# Antibody variants against an archaeal TrmB-domain protein

The target was a transcription regulator TrmB N-terminal domain-containing protein from a Candidatus Bathyarchaeota archaeon.

Target sequence: MSLERIVKAIMSMNLSENDAQVYIFLALNGPHRAREISRRMDLYKGQLYRSLRNLRDKDIALATDHSPAVFSVIPFEKVLDMLVEIRKEQESAIRDAKEELLSSWQKVIKRNSKNN

Starting antibody Fv: VH: QVQLQESGPGLVEPSGTLSLTCAVSGGSITSRNRWTWVRQTPGTGLEWIGEINILGLDEYNPSLKSRVTISVDKSKNQFSLKLSSVIAADTAAYYCAREHIILGSFEYWGQGTLVTVSS VL: DIQMTQSPSSLSASVGDRVSITCRASQNLGGSLNWYQQKPGKAPKLLINAASNRQSGVPSRVSGSGSGTDFTLTISSLQSEDFATYYCQQSFSALGTFGQGTKVEIK

Predicted starting complex, target first:
Amino acid sequence: MSLERIVKAIMSMNLSENDAQVYIFLALNGPHRAREISRRMDLYKGQLYRSLRNLRDKDIALATDHSPAVFSVIPFEKVLDMLVEIRKEQESAIRDAKEELLSSWQKVIKRNSKNN
Amino acid sequence: QVQLQESGPGLVEPSGTLSLTCAVSGGSITSRNRWTWVRQTPGTGLEWIGEINILGLDEYNPSLKSRVTISVDKSKNQFSLKLSSVIAADTAAYYCAREHIILGSFEYWGQGTLVTVSS
Amino acid sequence: DIQMTQSPSSLSASVGDRVSITCRASQNLGGSLNWYQQKPGKAPKLLINAASNRQSGVPSRVSGSGSGTDFTLTISSLQSEDFATYYCQQSFSALGTFGQGTKVEIK
Repeated sequence: MSLERIVKAIMSMNLSENDAQVYIFLALNGPHRAREISRRMDLYKGQLYRSLRNLRDKDIALATDHSPAVFSVIPFEKVLDMLVEIRKEQESAIRDAKEELLSSWQKVIKRNSKNN
Repeated sequence: QVQLQESGPGLVEPSGTLSLTCAVSGGSITSRNRWTWVRQTPGTGLEWIGEINILGLDEYNPSLKSRVTISVDKSKNQFSLKLSSVIAADTAAYYCAREHIILGSFEYWGQGTLVTVSS
Repeated sequence: DIQMTQSPSSLSASVGDRVSITCRASQNLGGSLNWYQQKPGKAPKLLINAASNRQSGVPSRVSGSGSGTDFTLTISSLQSEDFATYYCQQSFSALGTFGQGTKVEIK
């Protein structure tokens, strides 16, 4: 139960199931090179690098600058903090859009009243 | 829950082939896990033999790699072990197990079966 | 490849004792180490994954710690049912590797 719920929570950040599983692997097992992750998780190189890129684009995964690069992820508590912040930003954006749209709507109503 | 059960001959002639099957019930062999064989001799500990995934990608203990094959039969929900050219040192209890792909741990084990290599 | 060395190979202790078993890896594993208990005539039982994550049904007196190359399984107050052999296993690489085992005998 717990891993499936965790996978779904991570996926709600617009990440694939593979992305979530790569995250969980690194969070539990620590930093790994891509070849090691690929063998351990049965992911082809292309699939793995796509997931690593998706995680890095969201600032969830990190890579060392040297070759071979070593990949790591931020702690799960920080991922949950990001989820909470995303939800707050979405709420705020909806409220801002509503206020702006209602203002525009009032201008449309006033314009229509003058023409009538 | 998931259950694993080893079966196969308990006695193998020297230089012959050890052949075991692991039947999986309460779950599917096609689930995203690794299917593993481990053995244990009297006086020695657990020795990982190798594993296979649903795509047929296998990994073997380097010390056994030249003699070992693990395969999957999806239609029977089973996986198998073959160890060729057996010697007395291959006498052991053989376990099948399921490895969690993310955790890397062996959460489910068969009961084990003793295979004796005798002259 | 990764070698795992357990110590001690055996120990004897009384009920109520605190016991510790160590596992040392030939390279950095991060936290990718698991612990198993095996009683005579039985299959191994997973106790701890990822160095410290206790499995469901495992009593709180059993704990794991460590990271990198040095890991410890501790039983804080040994009980009669803890008589068993304990194994560590690295899950860092695809090539599974067990420690040689530690036999815990109750006096």

The site comprised two helical stretches of the target, around Phe25 and Arg40, the loop between them, and nearby Asp42. Antibody residues are marked HC (heavy chain) or LC (light chain) and numbered sequentially along each chain; unmarked residues are the target's. All structures and binding effects reported here were computed, not measured.

## Round 1

With lysine in place of both HC Arg34 and HC Glu99, and isoleucine in place of HC Gly104, the complex was predicted to form less readily than with the starting design. No reliable binding arrangement emerged. Glu99 of the HC had formed a salt bridge with Arg40, so reversing its charge may have introduced repulsion.

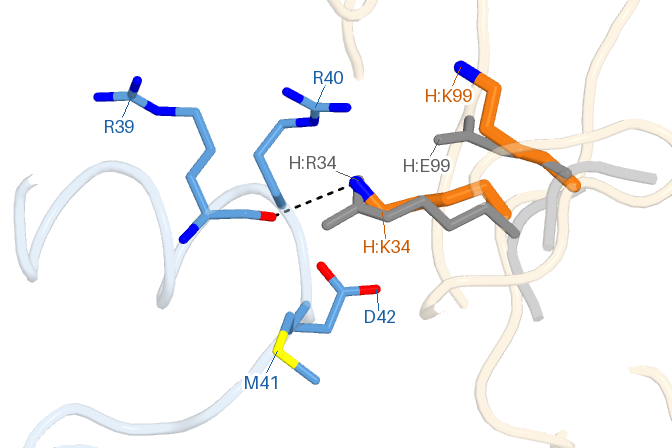
HC Arg34 and HC Glu99 changed to lysine near Arg39, Arg40 and Asp42, with old side chains gray, new ones orange and target residues blue. Here and below, any dashes link polar atoms that lie close in one sampled model; the text follows the consensus of the predictions, so the two can differ.

## Round 2

Aspartate in place of HC Glu99, with glutamate in place of HC Ile101, was a predicted setback. The docking was uncertain. HC Ile101 had rested against Met41 and Asp42, a poor setting for an acid, and the shorter aspartate may have struggled to reach Arg40.

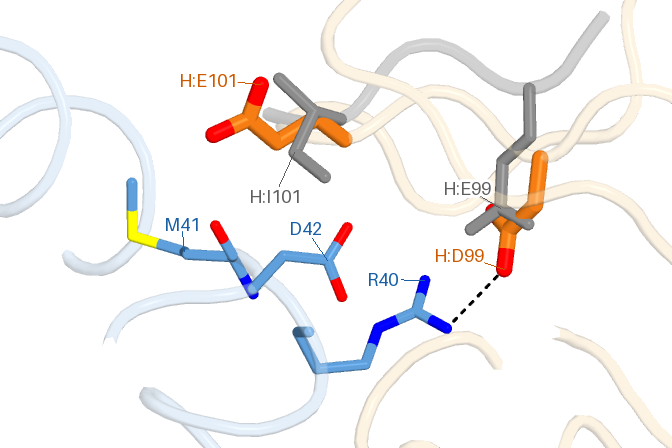
HC Ile101 changed to glutamate and HC Glu99 to aspartate, near Arg40, Met41 and Asp42.

## Round 3

With valine in place of HC Leu55, tryptophan in place of HC Ile102 and glutamate in place of LC Ser93, the binder was predicted to hold the target less firmly. The model could not place it dependably. HC Leu55 had touched Tyr44, while HC Ile102 had nestled against Gln21, Ile24 and Phe25, where tryptophan was possibly too bulky.

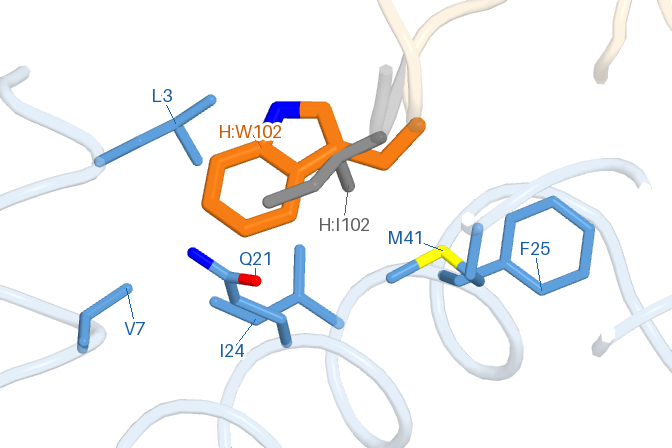
HC Ile102 changed to tryptophan near Gln21, Ile24, Phe25 and Met41.

## Round 4

Given lysine in place of HC Arg34 and valine in place of HC Ile102, the complex was expected to form about as readily. Lysine preserved the salt bridge to Asp42 and the hydrogen bonds to the Arg39 and Arg40 backbone. Valine kept the packing but lost a backbone hydrogen bond to Asn29. The starting design remained the running best.

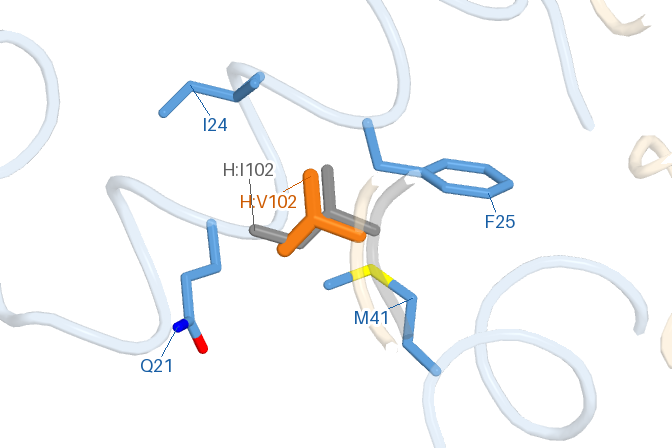
HC Ile102 changed to valine near Gln21, Ile24 and Phe25.

## Round 5

Lysine in place of HC Arg32, with phenylalanine in place of LC Leu29, was likely a setback. No trustworthy complex was obtained, leaving the cause open. The arginine had hydrogen-bonded to Asn18, Gln21 and the Met41 backbone, whereas the leucine had only grazed Asn29.

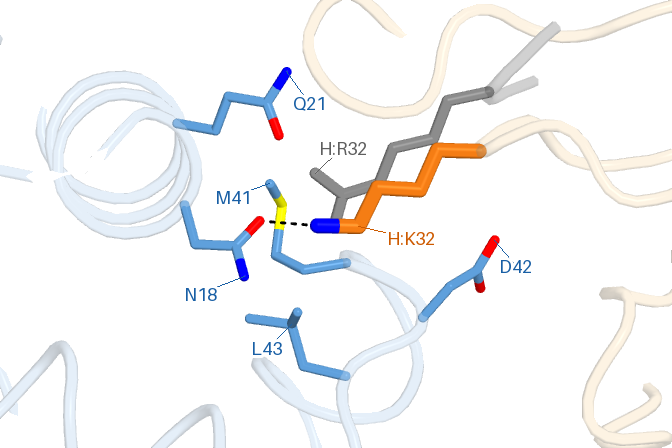
HC Arg32 changed to lysine near Asn18, Gln21 and Met41.

## Round 6

With serine in place of LC Gly30, arginine in place of LC Gly31 and tyrosine in place of LC Phe92, the binder was predicted to hold the target more firmly. All three were carried forward.

Both glycines had made little contact. LC Ser30 now lay against Gly30 and Pro31 and hydrogen-bonded to the Pro31 backbone, while LC Arg31 bonded to the backbone of Ala27 and Asn29. LC Tyr92 stayed against His32 and Glu36, exchanging a hydrogen bond to His32 for one to the Arg33 backbone. Exposed backbone at the helix end and loop plausibly suited these polar side chains.

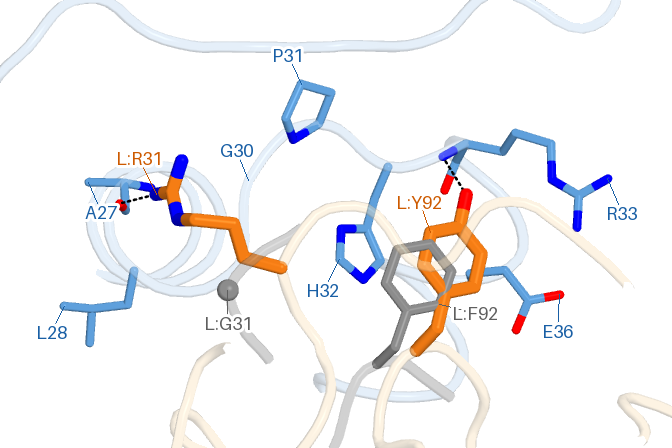
LC Phe92 changed to tyrosine and LC Gly31 to arginine, near Ala27, His32, Arg33 and Glu36.

## Round 7

Given methionine in place of HC Ile102, asparagine in place of LC Ala50 and aspartate in place of LC Ser93, the complex was expected to form about as readily as with the running best. Methionine extended the packing to Gln21, Phe25 and Met41, asparagine bonded to Leu28 and Asn29, and aspartate remained peripheral. Hydrogen bonds lost from HC Arg32 and LC Ser32 may have offset these gains. None was kept.

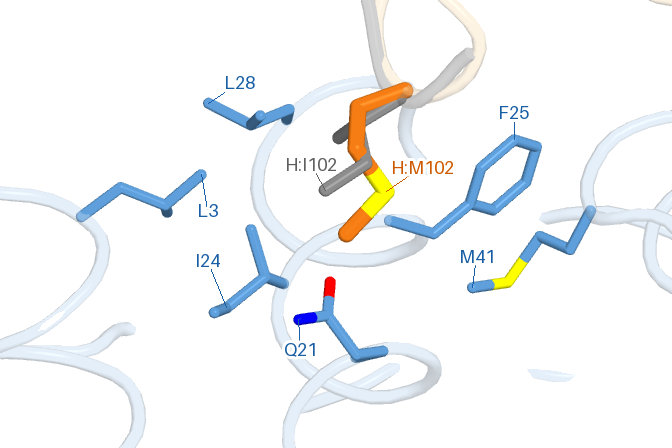
HC Ile102 changed to methionine near Gln21, Ile24, Phe25 and Met41.

## Round 8

Valine in place of HC Ile102, with proline in place of HC Gly104, was likely a wash and was not retained. Proline pressed against Phe25, Asn29 and Arg40, where glycine had only brushed Arg40. Valine, however, lacked isoleucine's backbone hydrogen bonds to Asn29 and Arg40, perhaps cancelling the benefit.

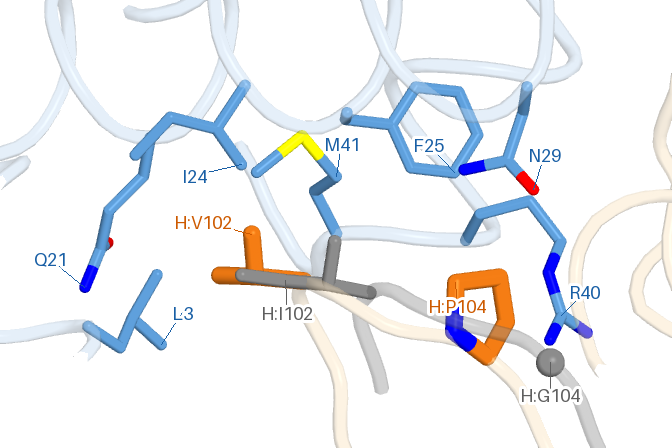
HC Ile102 changed to valine and HC Gly104 to proline, near Ile24, Phe25, Asn29 and Arg40.

## Round 9

With methionine in place of HC Ile29 and lysine in place of HC Arg34, the binder was predicted to hold the target far more firmly, and it became the running best. Lysine kept the Asp42 salt bridge and the bonds to the Arg39 and Arg40 backbone without crowding Arg40's positive charge. Relieved repulsion may have helped, although the same lysine had stayed near that charge in round 4. Neither residue at HC 29 touched the target steadily, and HC Arg32 lost hydrogen bonds, so the contacts did not fully explain the gain.

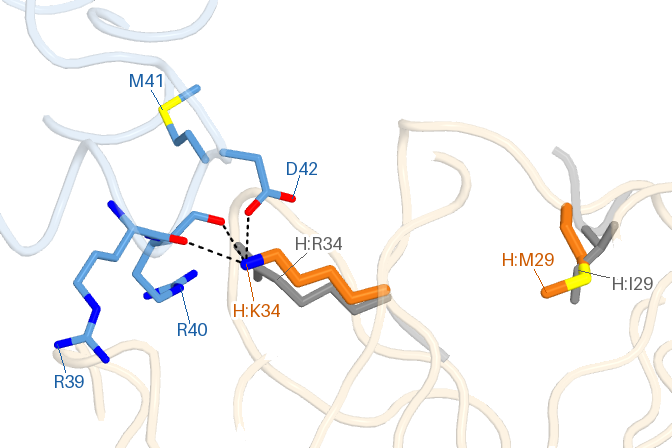
HC Arg34 changed to lysine and HC Ile29 to methionine, with Arg39, Arg40 and Asp42 shown.

## Round 10

Given serine in place of HC Asn53, asparagine in place of HC Ile101 and proline in place of HC Gly104, the complex was expected to form far less readily. Serine gave up the hydrogen bond to Asp42, and asparagine lost isoleucine's Met41 packing and backbone bond to Arg40. HC Lys34 and HC Ile102 also lost bonds to Arg40. These losses apparently outweighed proline's added packing and new Arg40 contacts from HC Glu99 and LC Ser93.

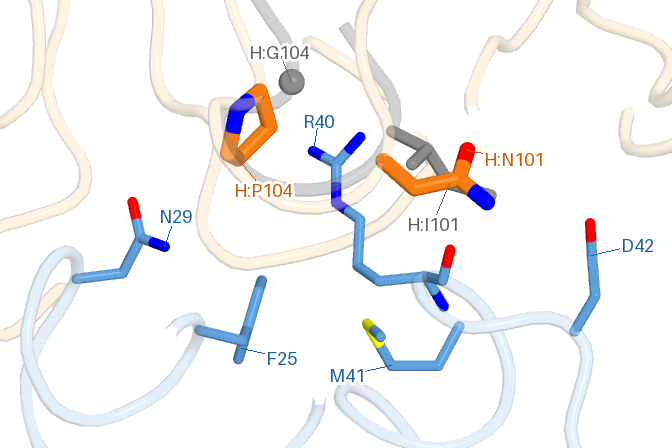
HC Ile101 changed to asparagine and HC Gly104 to proline, near Phe25, Arg40 and Met41.

## Round 11

Lysine in place of HC Arg32, with leucine in place of LC Gly96, was a predicted improvement, and both joined the running best. Neither position contacted the target steadily before or after, so the interface offered no explanation. Unlike in round 5, the arginine had no persistent hydrogen bonds left to lose.

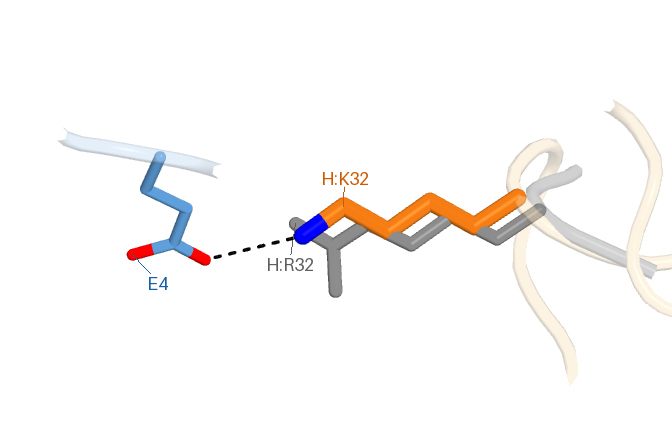
HC Arg32 changed to lysine, shown with the target's Glu4.

## Round 12

With valine in place of both HC Ile102 and LC Leu29, and glycine in place of LC Ser30, the binder was predicted to hold the target far less firmly. Glycine surrendered serine's contacts with Gly30 and Pro31, HC Val102 lost the backbone bond to Asn29, and LC 29 stayed marginal. Because HC Val102 had appeared in two neutral rounds, losing the serine was a plausible, though unisolated, cause.

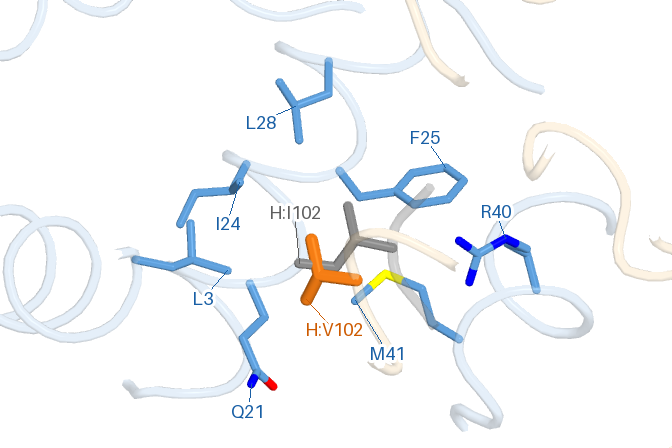
HC Ile102 changed to valine near Ile24, Phe25 and Arg40.

## Round 13

Given proline in place of both HC Glu59 and HC Ile102, the complex was expected to form less readily. The first change removed the salt bridge to Arg39. The second preserved backbone bonds to Asn29 and Arg40 but forfeited nonpolar packing against Ile24 and Phe25. Either loss could have been responsible.

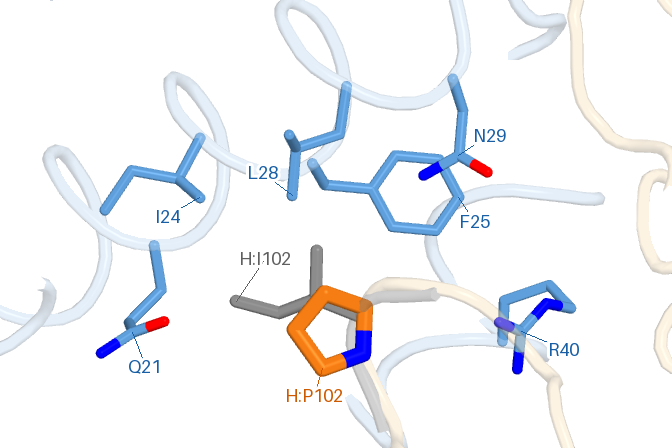
HC Ile102 changed to proline near Ile24, Phe25, Asn29 and Arg40.

## Round 14

Tyrosine in place of LC Ser91, with tryptophan in place of LC Ala94, was likely a setback. Both kept the old contacts, tyrosine adding a hydrogen bond to Asn29 and tryptophan one to Glu36. However, HC Ile101 and HC Ile102 lost their backbone bonds to Arg40, suggesting that the large rings disturbed its fit despite a regained salt bridge with HC Glu99.

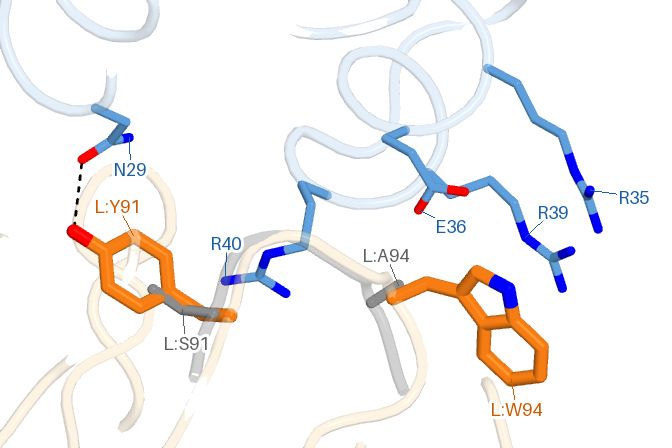
LC Ala94 changed to tryptophan and LC Ser91 to tyrosine, near Asn29, Glu36, Arg39 and Arg40.

## The best design and the target's preferences

The round 11 design was the best overall, with a confidently modelled interface and predicted binding far better than at the start. It carried HC Met29, Lys32 and Lys34, and LC Ser30, Arg31, Tyr92 and Leu96.

Final sequence: VH: QVQLQESGPGLVEPSGTLSLTCAVSGGSMTSKNKWTWVRQTPGTGLEWIGEINILGLDEYNPSLKSRVTISVDKSKNQFSLKLSSVIAADTAAYYCAREHIILGSFEYWGQGTLVTVSS VL: DIQMTQSPSSLSASVGDRVSITCRASQNLSRSLNWYQQKPGKAPKLLINAASNRQSGVPSRVSGSGSGTDFTLTISSLQSEDFATYYCQQSYSALLTFGQGTKVEIK

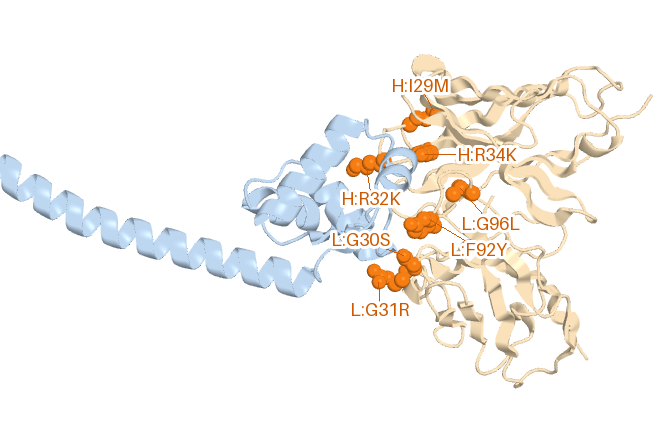
The final complex, with the target pale blue, the binder pale orange and side chains differing from the start as orange spheres.

The predictions favored holding Arg40 through backbone hydrogen bonds from HC Ile101, HC Ile102 and LC Ser91. Around it, they favored lysine at HC 34 and asparagine at HC 53 for Asp42, and an acid at HC 59 for Arg39. Medium-sized nonpolar side chains at HC 101 to 103 suited Met41, Ile24, Phe25 and Leu28. Hydrogen-bonding residues at LC 30 to 32 and tyrosine at LC 92 suited the stretch from Ala27 to Arg33.

Although no change was tested alone, the predictions argued against a positive charge at HC 99, polar residues at HC 101, tryptophan or proline at HC 102, glycine at LC 30, and large rings at LC 91 and 94. Added contacts brought no predicted gain when the backbone bonds to Arg40 were sacrificed.